# Antibody Fv variants against a DUF465 domain-containing protein

The target is a DUF465 domain-containing protein: MNDYINRYQRQYKNALKTYEKLEKVKAEIDFKLKSNPVCSHLHKDLRTVNLDIKITLNEIEHIESHIHQHES

The starting Fv, with VH and VL each numbered sequentially, is: VH: QVQLVQSGAEVKKPGSSVKVSCKASGGTSSSYVFHWVRQAPGQGLEWMGIIRVTTGFQYYNQRFKGRVTITADESTSTAYMELSSLRSEDTAVYYCARIDPDDNSITALGVWGQGTLVTVSS VL: DIVMTQTPLSLSVTPGQPASISCRSSDSLVDSDGDDQLHWYLQKPGQSPQLLIYEASNRVSGVPDRFSGSGSGTDFTLKISRVEAEDVGVYYCMQDLVLLTTFGQGTKLEIK

Computed backbone of the complex, before any changes:
Amino acid sequence: MNDYINRYQRQYKNALKTYEKLEKVKAEIDFKLKSNPVCSHLHKDLRTVNLDIKITLNEIEHIESHIHQHES
Amino acid sequence: QVQLVQSGAEVKKPGSSVKVSCKASGGTSSSYVFHWVRQAPGQGLEWMGIIRVTTGFQYYNQRFKGRVTITADESTSTAYMELSSLRSEDTAVYYCARIDPDDNSITALGVWGQGTLVTVSS
Amino acid sequence: DIVMTQTPLSLSVTPGQPASISCRSSDSLVDSDGDDQLHWYLQKPGQSPQLLIYEASNRVSGVPDRFSGSGSGTDFTLKISRVEAEDVGVYYCMQDLVLLTTFGQGTKLEIK
């Protein structure tokens, strides 16, 4: 059923988009930490974005598994 | 600023294979996803496939399935596209492309390689 | 496959005059966030494609404001308010709503 496959392909594109956004946010935090290495707010933000990256990467891998299962 | 630099032009005989490389360099982050797009002389753009470098996930346009293989080397930030059983209609400029990592508002392919001309002739 | 149909396939425009290019998709290009996954590229002679407009109406930084995109769903338009010599090339619409990316046939813009 093409709607099922198209739904996973759209979710994949959105997850990749989210991942790229999170990596840019992480880079901005890392840059700010160079001049403020002990800032507790920046370290909290870094931990939050790293968790969100991990969750997003897990979603991406889940979606990839489903796409390949239906295509092969 | 991210740049994609491709390998040089090639002349091939029908029935042979070609492997084009695409190296990502510069910018603030490494490339995780590469797309391949080709363009026959005087013709439009045709999407060939994608790879996610970190897992090796691949997805191909069905028109090329069985003849195209896309691979990557994460350690060198290089993607490769190999097209086998070449025919004269495979004569084209082959591009690699990716999302611009320096603009998180843009989901479309924003960074393109310079293109690699592959000529298939007897 | 989502089919992208461009009209016209060729334009010949006097410098300073407007140009308009239409793109129609076989399926709606609206994603789950409400954004149209329709993009416009220009390929100048001898060059790689360059992104002009993303998500139907947003200009990429550095693209002149004489370029504008509009439309939603299945019908999209690229407009150039005053064509300049540097605008010569082939314009493509592209959808990436789904992983299988497809382009329109291209619209060749010429001066004269």

All structures and effects on binding are computational judgments from a structure prediction model, not measurements.

## 1. VH p.Phe57His / VL p.Asp35Trp

The VH p.Phe57His / VL p.Asp35Trp variant is predicted to lose much of the affinity of its parent, the starting Fv. In the parent, VH Phe57 in CDR-H2 lies against target Tyr12, Glu64, Ile67 and His68, while VL Asp35 in CDR-L1 forms a salt bridge with target Lys17. The mutations make the ring more polar and remove the charge, but the variant cannot be placed reliably, and their effects cannot be separated. The parent is kept.

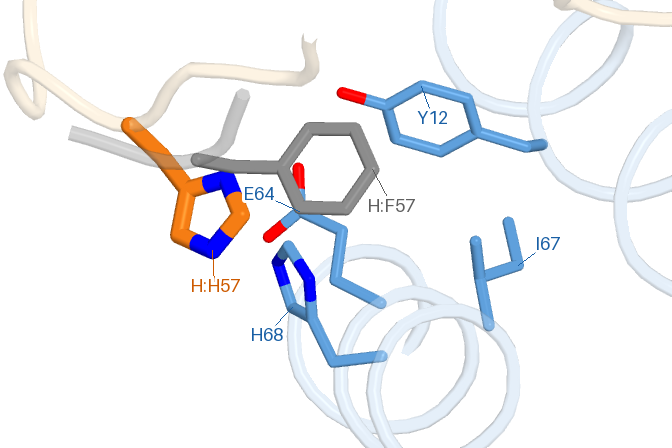
VH p.Phe57His is shown with the old side chain in gray, the new one in orange, and target Tyr12, Glu64, Ile67 and His68 in blue. Only one of the repeated predictions is pictured each time, with dashes for its possible hydrogen bonds; a bond that most other predictions lack is treated as absent in the text.

## 2. VH p.Phe57Leu

As a result of VH p.Phe57Leu, predicted affinity toward the target falls. Leucine is hydrophobic but lacks the flat ring that rests against target Tyr12, Glu64, Ile67 and His68. No dependable binding geometry emerges, so hydrophobicity alone appears insufficient here. VH Phe57 stays.

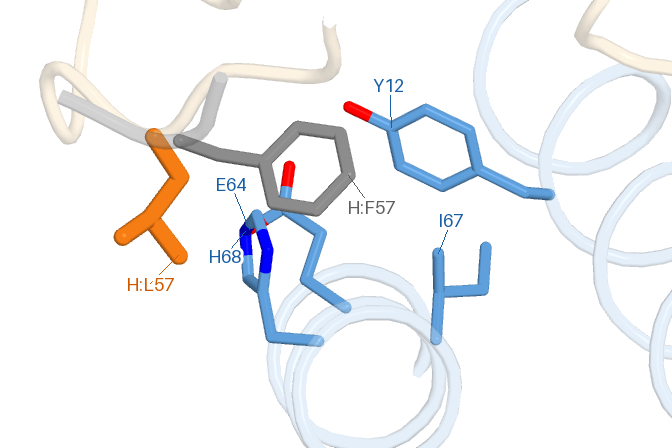
VH p.Phe57Leu is shown among target Tyr12, Glu64, Ile67 and His68.

## 3. VH p.Thr55Ile

With VH p.Thr55Ile, modelled binding comes out weaker than for the parent. VH Thr55 in CDR-H2 contacts target Glu61 and hydrogen-bonds to target Glu64. Isoleucine keeps the branched shape but offers these acidic residues no hydroxyl, a plausible cause of the loss, although the variant's placement is uncertain. The mutation is dropped.

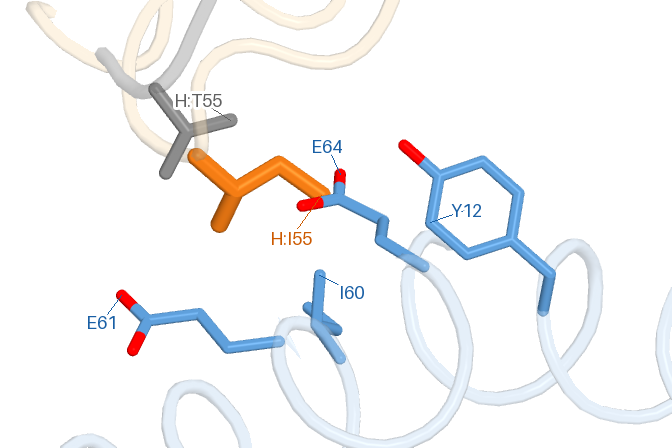
VH p.Thr55Ile is overlaid on the parent's pose beside target Tyr12, Ile60, Glu61 and Glu64.

## 4. VL p.Val98Thr

The VL p.Val98Thr variant gains predicted affinity. VL Val98 in CDR-L3 sits against target Asn6 and Gln9, whereas threonine retains only the Gln9 contact. A similarly sized side chain bearing a hydroxyl may better suit this polar stretch of helix, though it makes no new hydrogen bond to the target that would explain the gain. This variant becomes the parent.

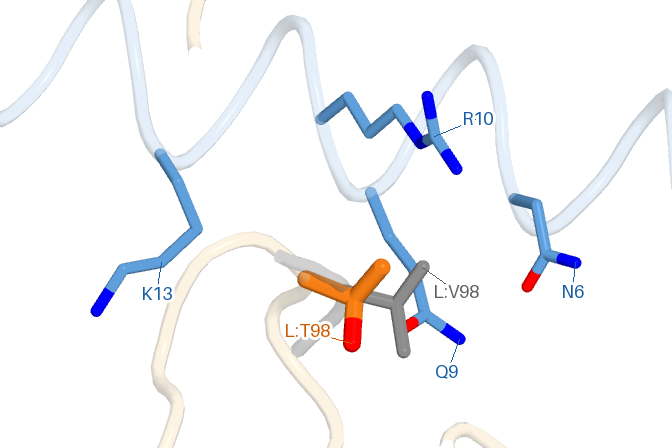
VL p.Val98Thr is shown with target Asn6, Gln9, Arg10 and Lys13.

## 5. VH p.Phe57Tyr

As a result of VH p.Phe57Tyr, much of the computed affinity is lost. Tyrosine preserves the ring that meets target Tyr12, Glu64, Ile67 and His68, yet the complex is no longer modelled with confidence. The added hydroxyl may crowd the site or be costly to bury. Together with the leucine result, this suggests a preference for a nonpolar aromatic ring, and the parent is retained.

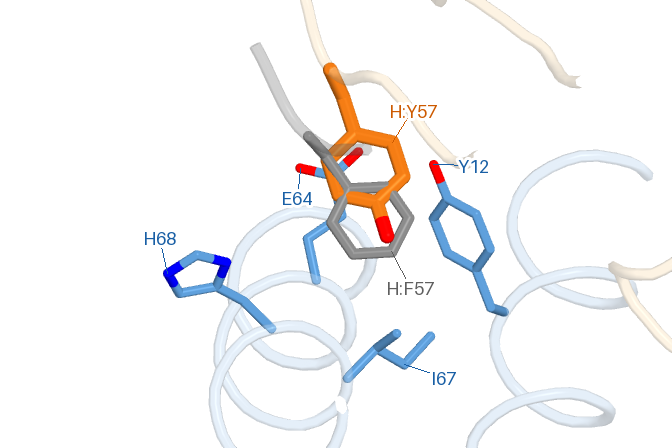
VH p.Phe57Tyr is shown against target Tyr12, Glu64, Ile67 and His68.

## 6. VL p.Asp33Glu / VL p.Asp35Trp

With VL p.Asp33Glu / VL p.Asp35Trp, binding is predicted to be weaker than for the parent. In CDR-L1, VL Asp33 forms salt bridges with target Lys17 and Lys21, and VL Asp35 also pairs with Lys17. Neither replacement holds a stable contact with the target, even though glutamate keeps the negative charge. Losing these ion pairs probably underlies the decline, but each mutation's share is unknown. Both aspartates stay.

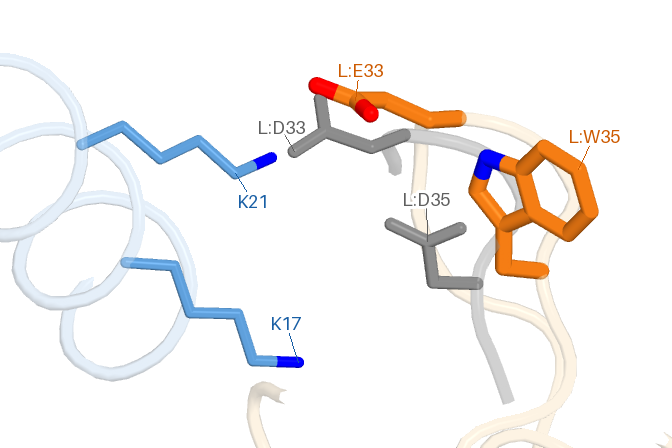
VL p.Asp33Glu / VL p.Asp35Trp is shown with target Lys17 and Lys21.

## 7. VH p.Thr55Ile / VL p.Asp35Leu

The VH p.Thr55Ile / VL p.Asp35Leu variant suffers a large loss of predicted affinity. Its nonpolar side chains can supply neither the hydrogen bond from VH Thr55 to target Glu64 nor the salt bridge from VL Asp35 to target Lys17, and its position on the target is unresolved. The drop exceeds that for VH p.Thr55Ile alone, which suggests that VL Asp35 contributes, although the two variants have different parents. Neither mutation is carried forward.

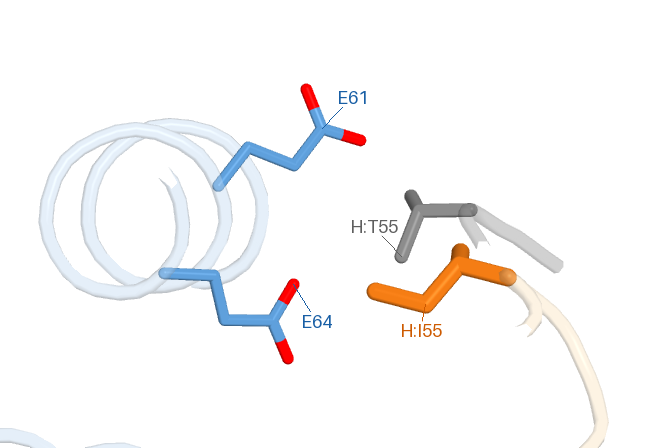
VH p.Thr55Ile is shown beside target Glu61 and Glu64.

## 8. VL p.Asp27Gln

As a result of VL p.Asp27Gln, modelled affinity drops sharply. In the parent, VL Asp27 in CDR-L1 makes a salt bridge with target Arg10. Glutamine is polar but longer and uncharged, so lost electrostatic attraction is a reasonable inference, though there is no reliable model of the variant complex to check it against. The parent is unchanged.

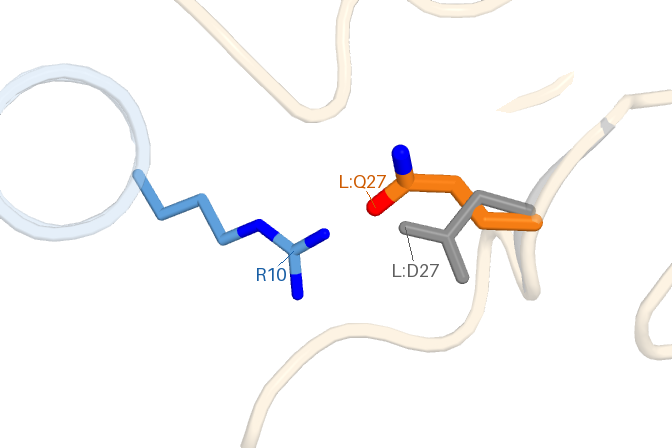
VL p.Asp27Gln is superimposed on the parent's pose next to target Arg10.

## 9. VH p.Tyr59Lys

With VH p.Tyr59Lys, computed binding comes out far weaker than for the parent. VH Tyr59 in CDR-H2 hydrogen-bonds to target Gln9 and lies against Gln9, Ile67 and Glu71. Lysine reaches only target Glu71, with which it forms a salt bridge. Backbone hydrogen bonds also disappear between VH Gln58 and target His68, and from VL Leu99 and Leu100 to target Gln9, while VH Val33 gains contact with target Leu16. An ion pair with a loop residue seems a poor exchange for a ring that spans both ends of the target chain. VH Tyr59 is kept.

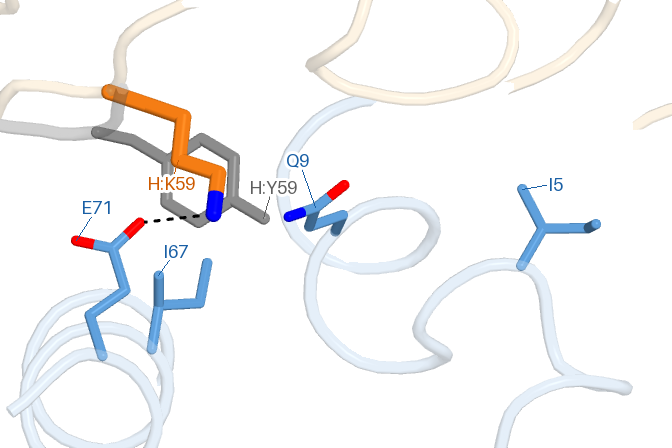
VH p.Tyr59Lys is shown with target Ile5, Gln9, Ile67 and Glu71.

## 10. VH p.Gln58Thr / VL p.Asp96Tyr

The VH p.Gln58Thr / VL p.Asp96Tyr variant is predicted to gain affinity. In CDR-H2, VH Gln58 makes a backbone hydrogen bond with target His68, whereas threonine here only grazes target Glu71. In CDR-L3, VL Tyr96 replaces the aspartate's salt bridge to target Lys13 with packing and a backbone hydrogen bond to the same residue.

Elsewhere, VH Val33 meets target Leu16, VH Arg52 hydrogen-bonds to target Tyr12, and VH Pro101 gains a backbone hydrogen bond with target Lys24. These scattered changes may reflect a small shift of the whole interface, and this comparison alone credits neither mutation. The variant becomes the parent.

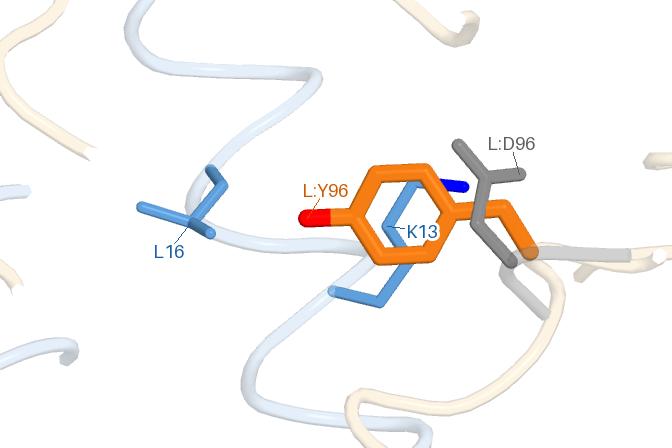
VL p.Asp96Tyr is shown with target Lys13 and Leu16.

## 11. VL p.Glu55Ala

As a result of VL p.Glu55Ala, predicted affinity falls steeply. VL Glu55 in CDR-L2 only brushes target Lys17 in the parent, and the alanine variant has no well-defined bound position. So faint a contact does not explain the size of the loss. The pair does form a salt bridge in the starting Fv, however, so negative charge near this lysine may matter even without close contact. The glutamate stays.

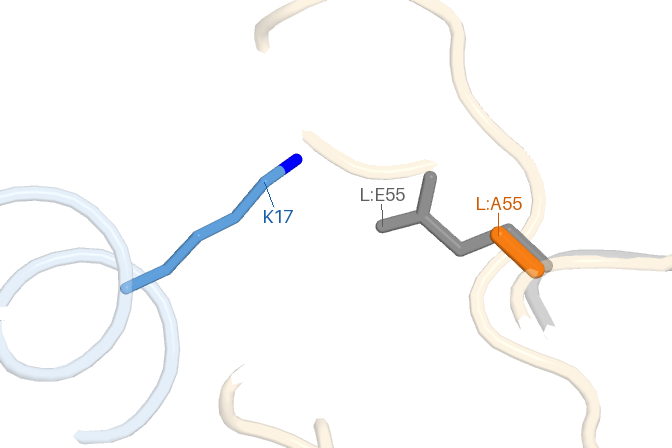
VL p.Glu55Ala is overlaid on the parent's pose near target Lys17.

## 12. VL p.Tyr96Asp

With VL p.Tyr96Asp, modelled binding comes out about equal to that of the parent. The reversion restores the salt bridge to target Lys13 in place of the tyrosine's packing and backbone hydrogen bond. VH Val33 leaves target Leu16, and hydrogen bonds are lost from VH Arg52 to target Tyr12 and from VL Gln37 to target Lys13. Because this variant keeps VH Thr58 and fares as well without the tyrosine, the gain in variant 10 probably owes more to VH p.Gln58Thr. The parent, with VL Tyr96, is retained.

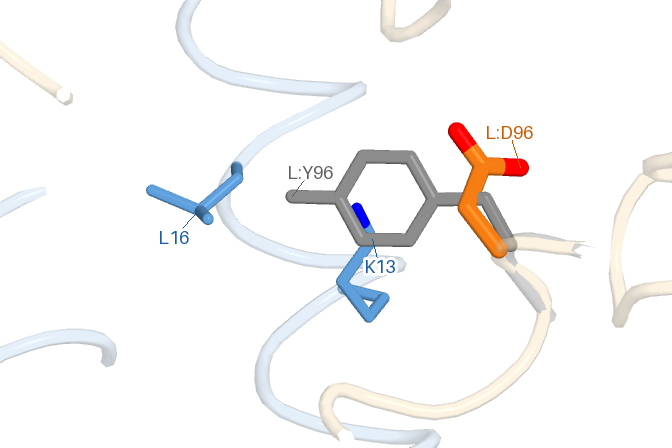
VL p.Tyr96Asp is shown beside target Lys13 and Leu16.

## 13. VL p.Tyr96Thr

The VL p.Tyr96Thr variant gains computed affinity. Threonine makes only marginal contact with target Lys13, giving up the tyrosine's packing and backbone hydrogen bond. The same contacts of VH Val33, VH Arg52 and VL Gln37 disappear as in variant 12, so these changes do not account for the gain. A small, neutral residue may simply be easier to accommodate than either a bulky ring or a carboxylate. This variant becomes the parent.

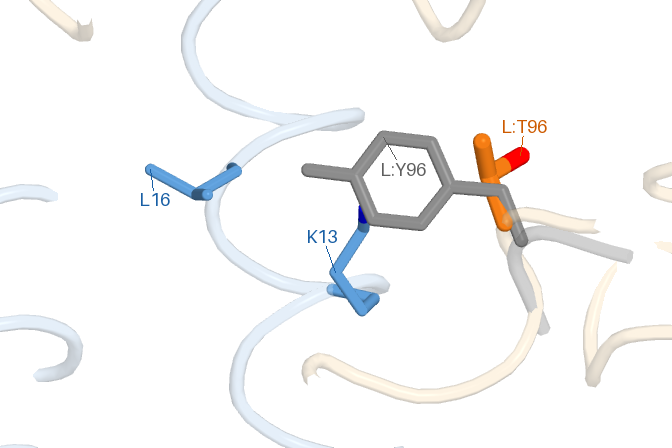
VL p.Tyr96Thr is shown next to target Lys13 and Leu16.

## 14. VL p.Leu99Asp

As a result of VL p.Leu99Asp, affinity is expected to decline greatly. VL Leu99 in CDR-L3 rests against target Gln9 and Tyr12 and makes a backbone hydrogen bond with Gln9. The variant yields no trustworthy arrangement of the complex. Aspartate probably removes nonpolar packing and puts a charge beside the target's aromatic ring, where shedding water is costly. The leucine is kept.

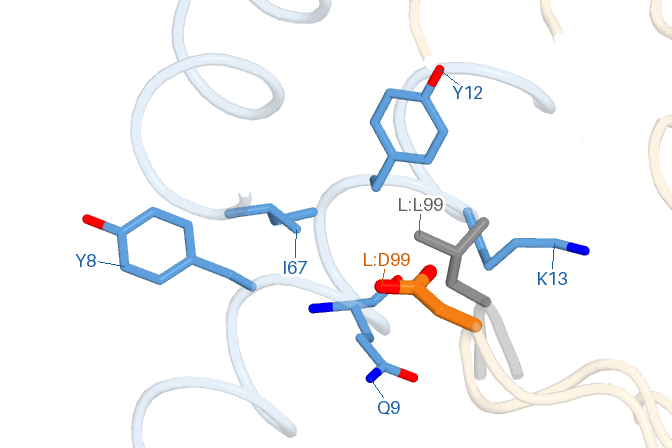
VL p.Leu99Asp is superimposed on the parent's pose among target Tyr8, Gln9, Tyr12, Lys13 and Ile67.

## 15. VH p.Ser31Ile / VH p.Asp102Leu

With VH p.Ser31Ile / VH p.Asp102Leu, predicted binding is about the same as for the parent. In CDR-H1, VH Ser31 skims target Glu20, while isoleucine settles against target Tyr19. In CDR-H3, VH position 102 scarcely reaches target Lys24 as either aspartate or leucine. Both positions appear peripheral, although opposing effects could cancel. Neither mutation is adopted.

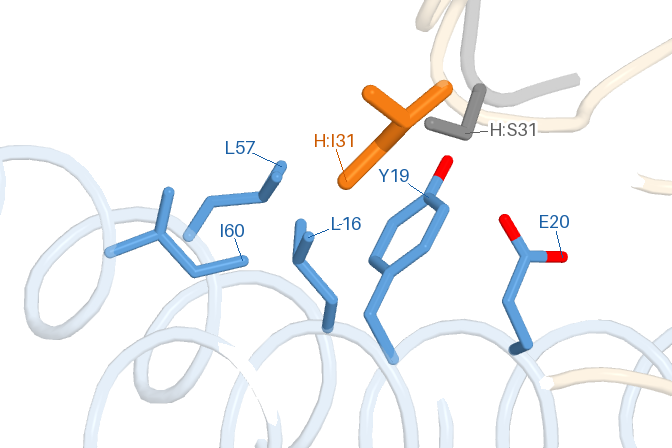
VH p.Ser31Ile is shown with target Leu16, Tyr19, Glu20, Leu57 and Ile60.

## Final design and target preferences

Variant 13 is the best design overall, with predicted binding far stronger than that of the starting Fv. It carries VH p.Gln58Thr / VL p.Asp96Thr / VL p.Val98Thr, and its interface is modelled with confidence.

Its sequence is: VH: QVQLVQSGAEVKKPGSSVKVSCKASGGTSSSYVFHWVRQAPGQGLEWMGIIRVTTGFTYYNQRFKGRVTITADESTSTAYMELSSLRSEDTAVYYCARIDPDDNSITALGVWGQGTLVTVSS VL: DIVMTQTPLSLSVTPGQPASISCRSSDSLVDSDGDDQLHWYLQKPGQSPQLLIYEASNRVSGVPDRFSGSGSGTDFTLKISRVEAEDVGVYYCMQTLTLLTTFGQGTKLEIK

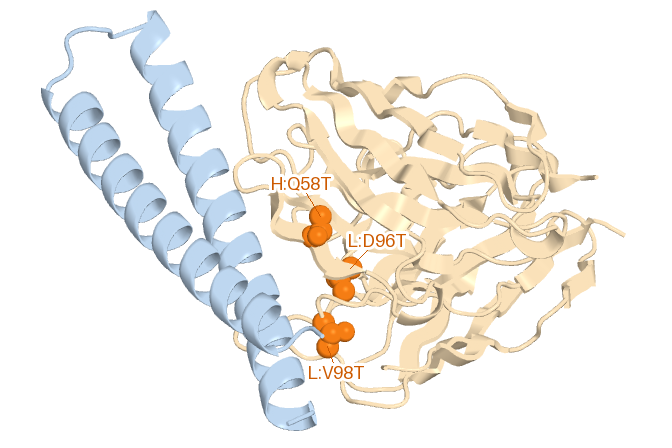
The final complex is shown with the target in pale blue, the binder in pale orange, and the side chains that differ from the start as orange spheres.

The predictions favor a binder whose CDR-H2 closely fits the target surface around Tyr12 and from Ile60 to Glu71. This calls for a nonpolar aromatic ring at VH Phe57, a small hydrogen-bonding side chain at VH Thr55, and a ring that both packs and hydrogen-bonds at VH Tyr59. In the final model, VH Thr58 makes a backbone hydrogen bond with target His68, and VH Arg52, which is never varied, pairs with target Glu64.

Opposite the target's basic residues, the predictions favor acidic side chains. VL Asp31, Asp33 and Asp35 converge on target Lys17 in the final model, with Asp33 also reaching target Lys21, and single mutations argue for keeping VL Asp27 and Glu55. In CDR-L3, they favor hydrophobic VL Leu99 against target Gln9 and Tyr12, with small, neutral, polar threonines at VL positions 96 and 98.

The changes to avoid, on these predictions, are neutralizing the acidic VL residues, replacing or hydroxylating the ring of VH Phe57, making VH position 55 nonpolar, and placing a charge at VH position 59 or VL position 99.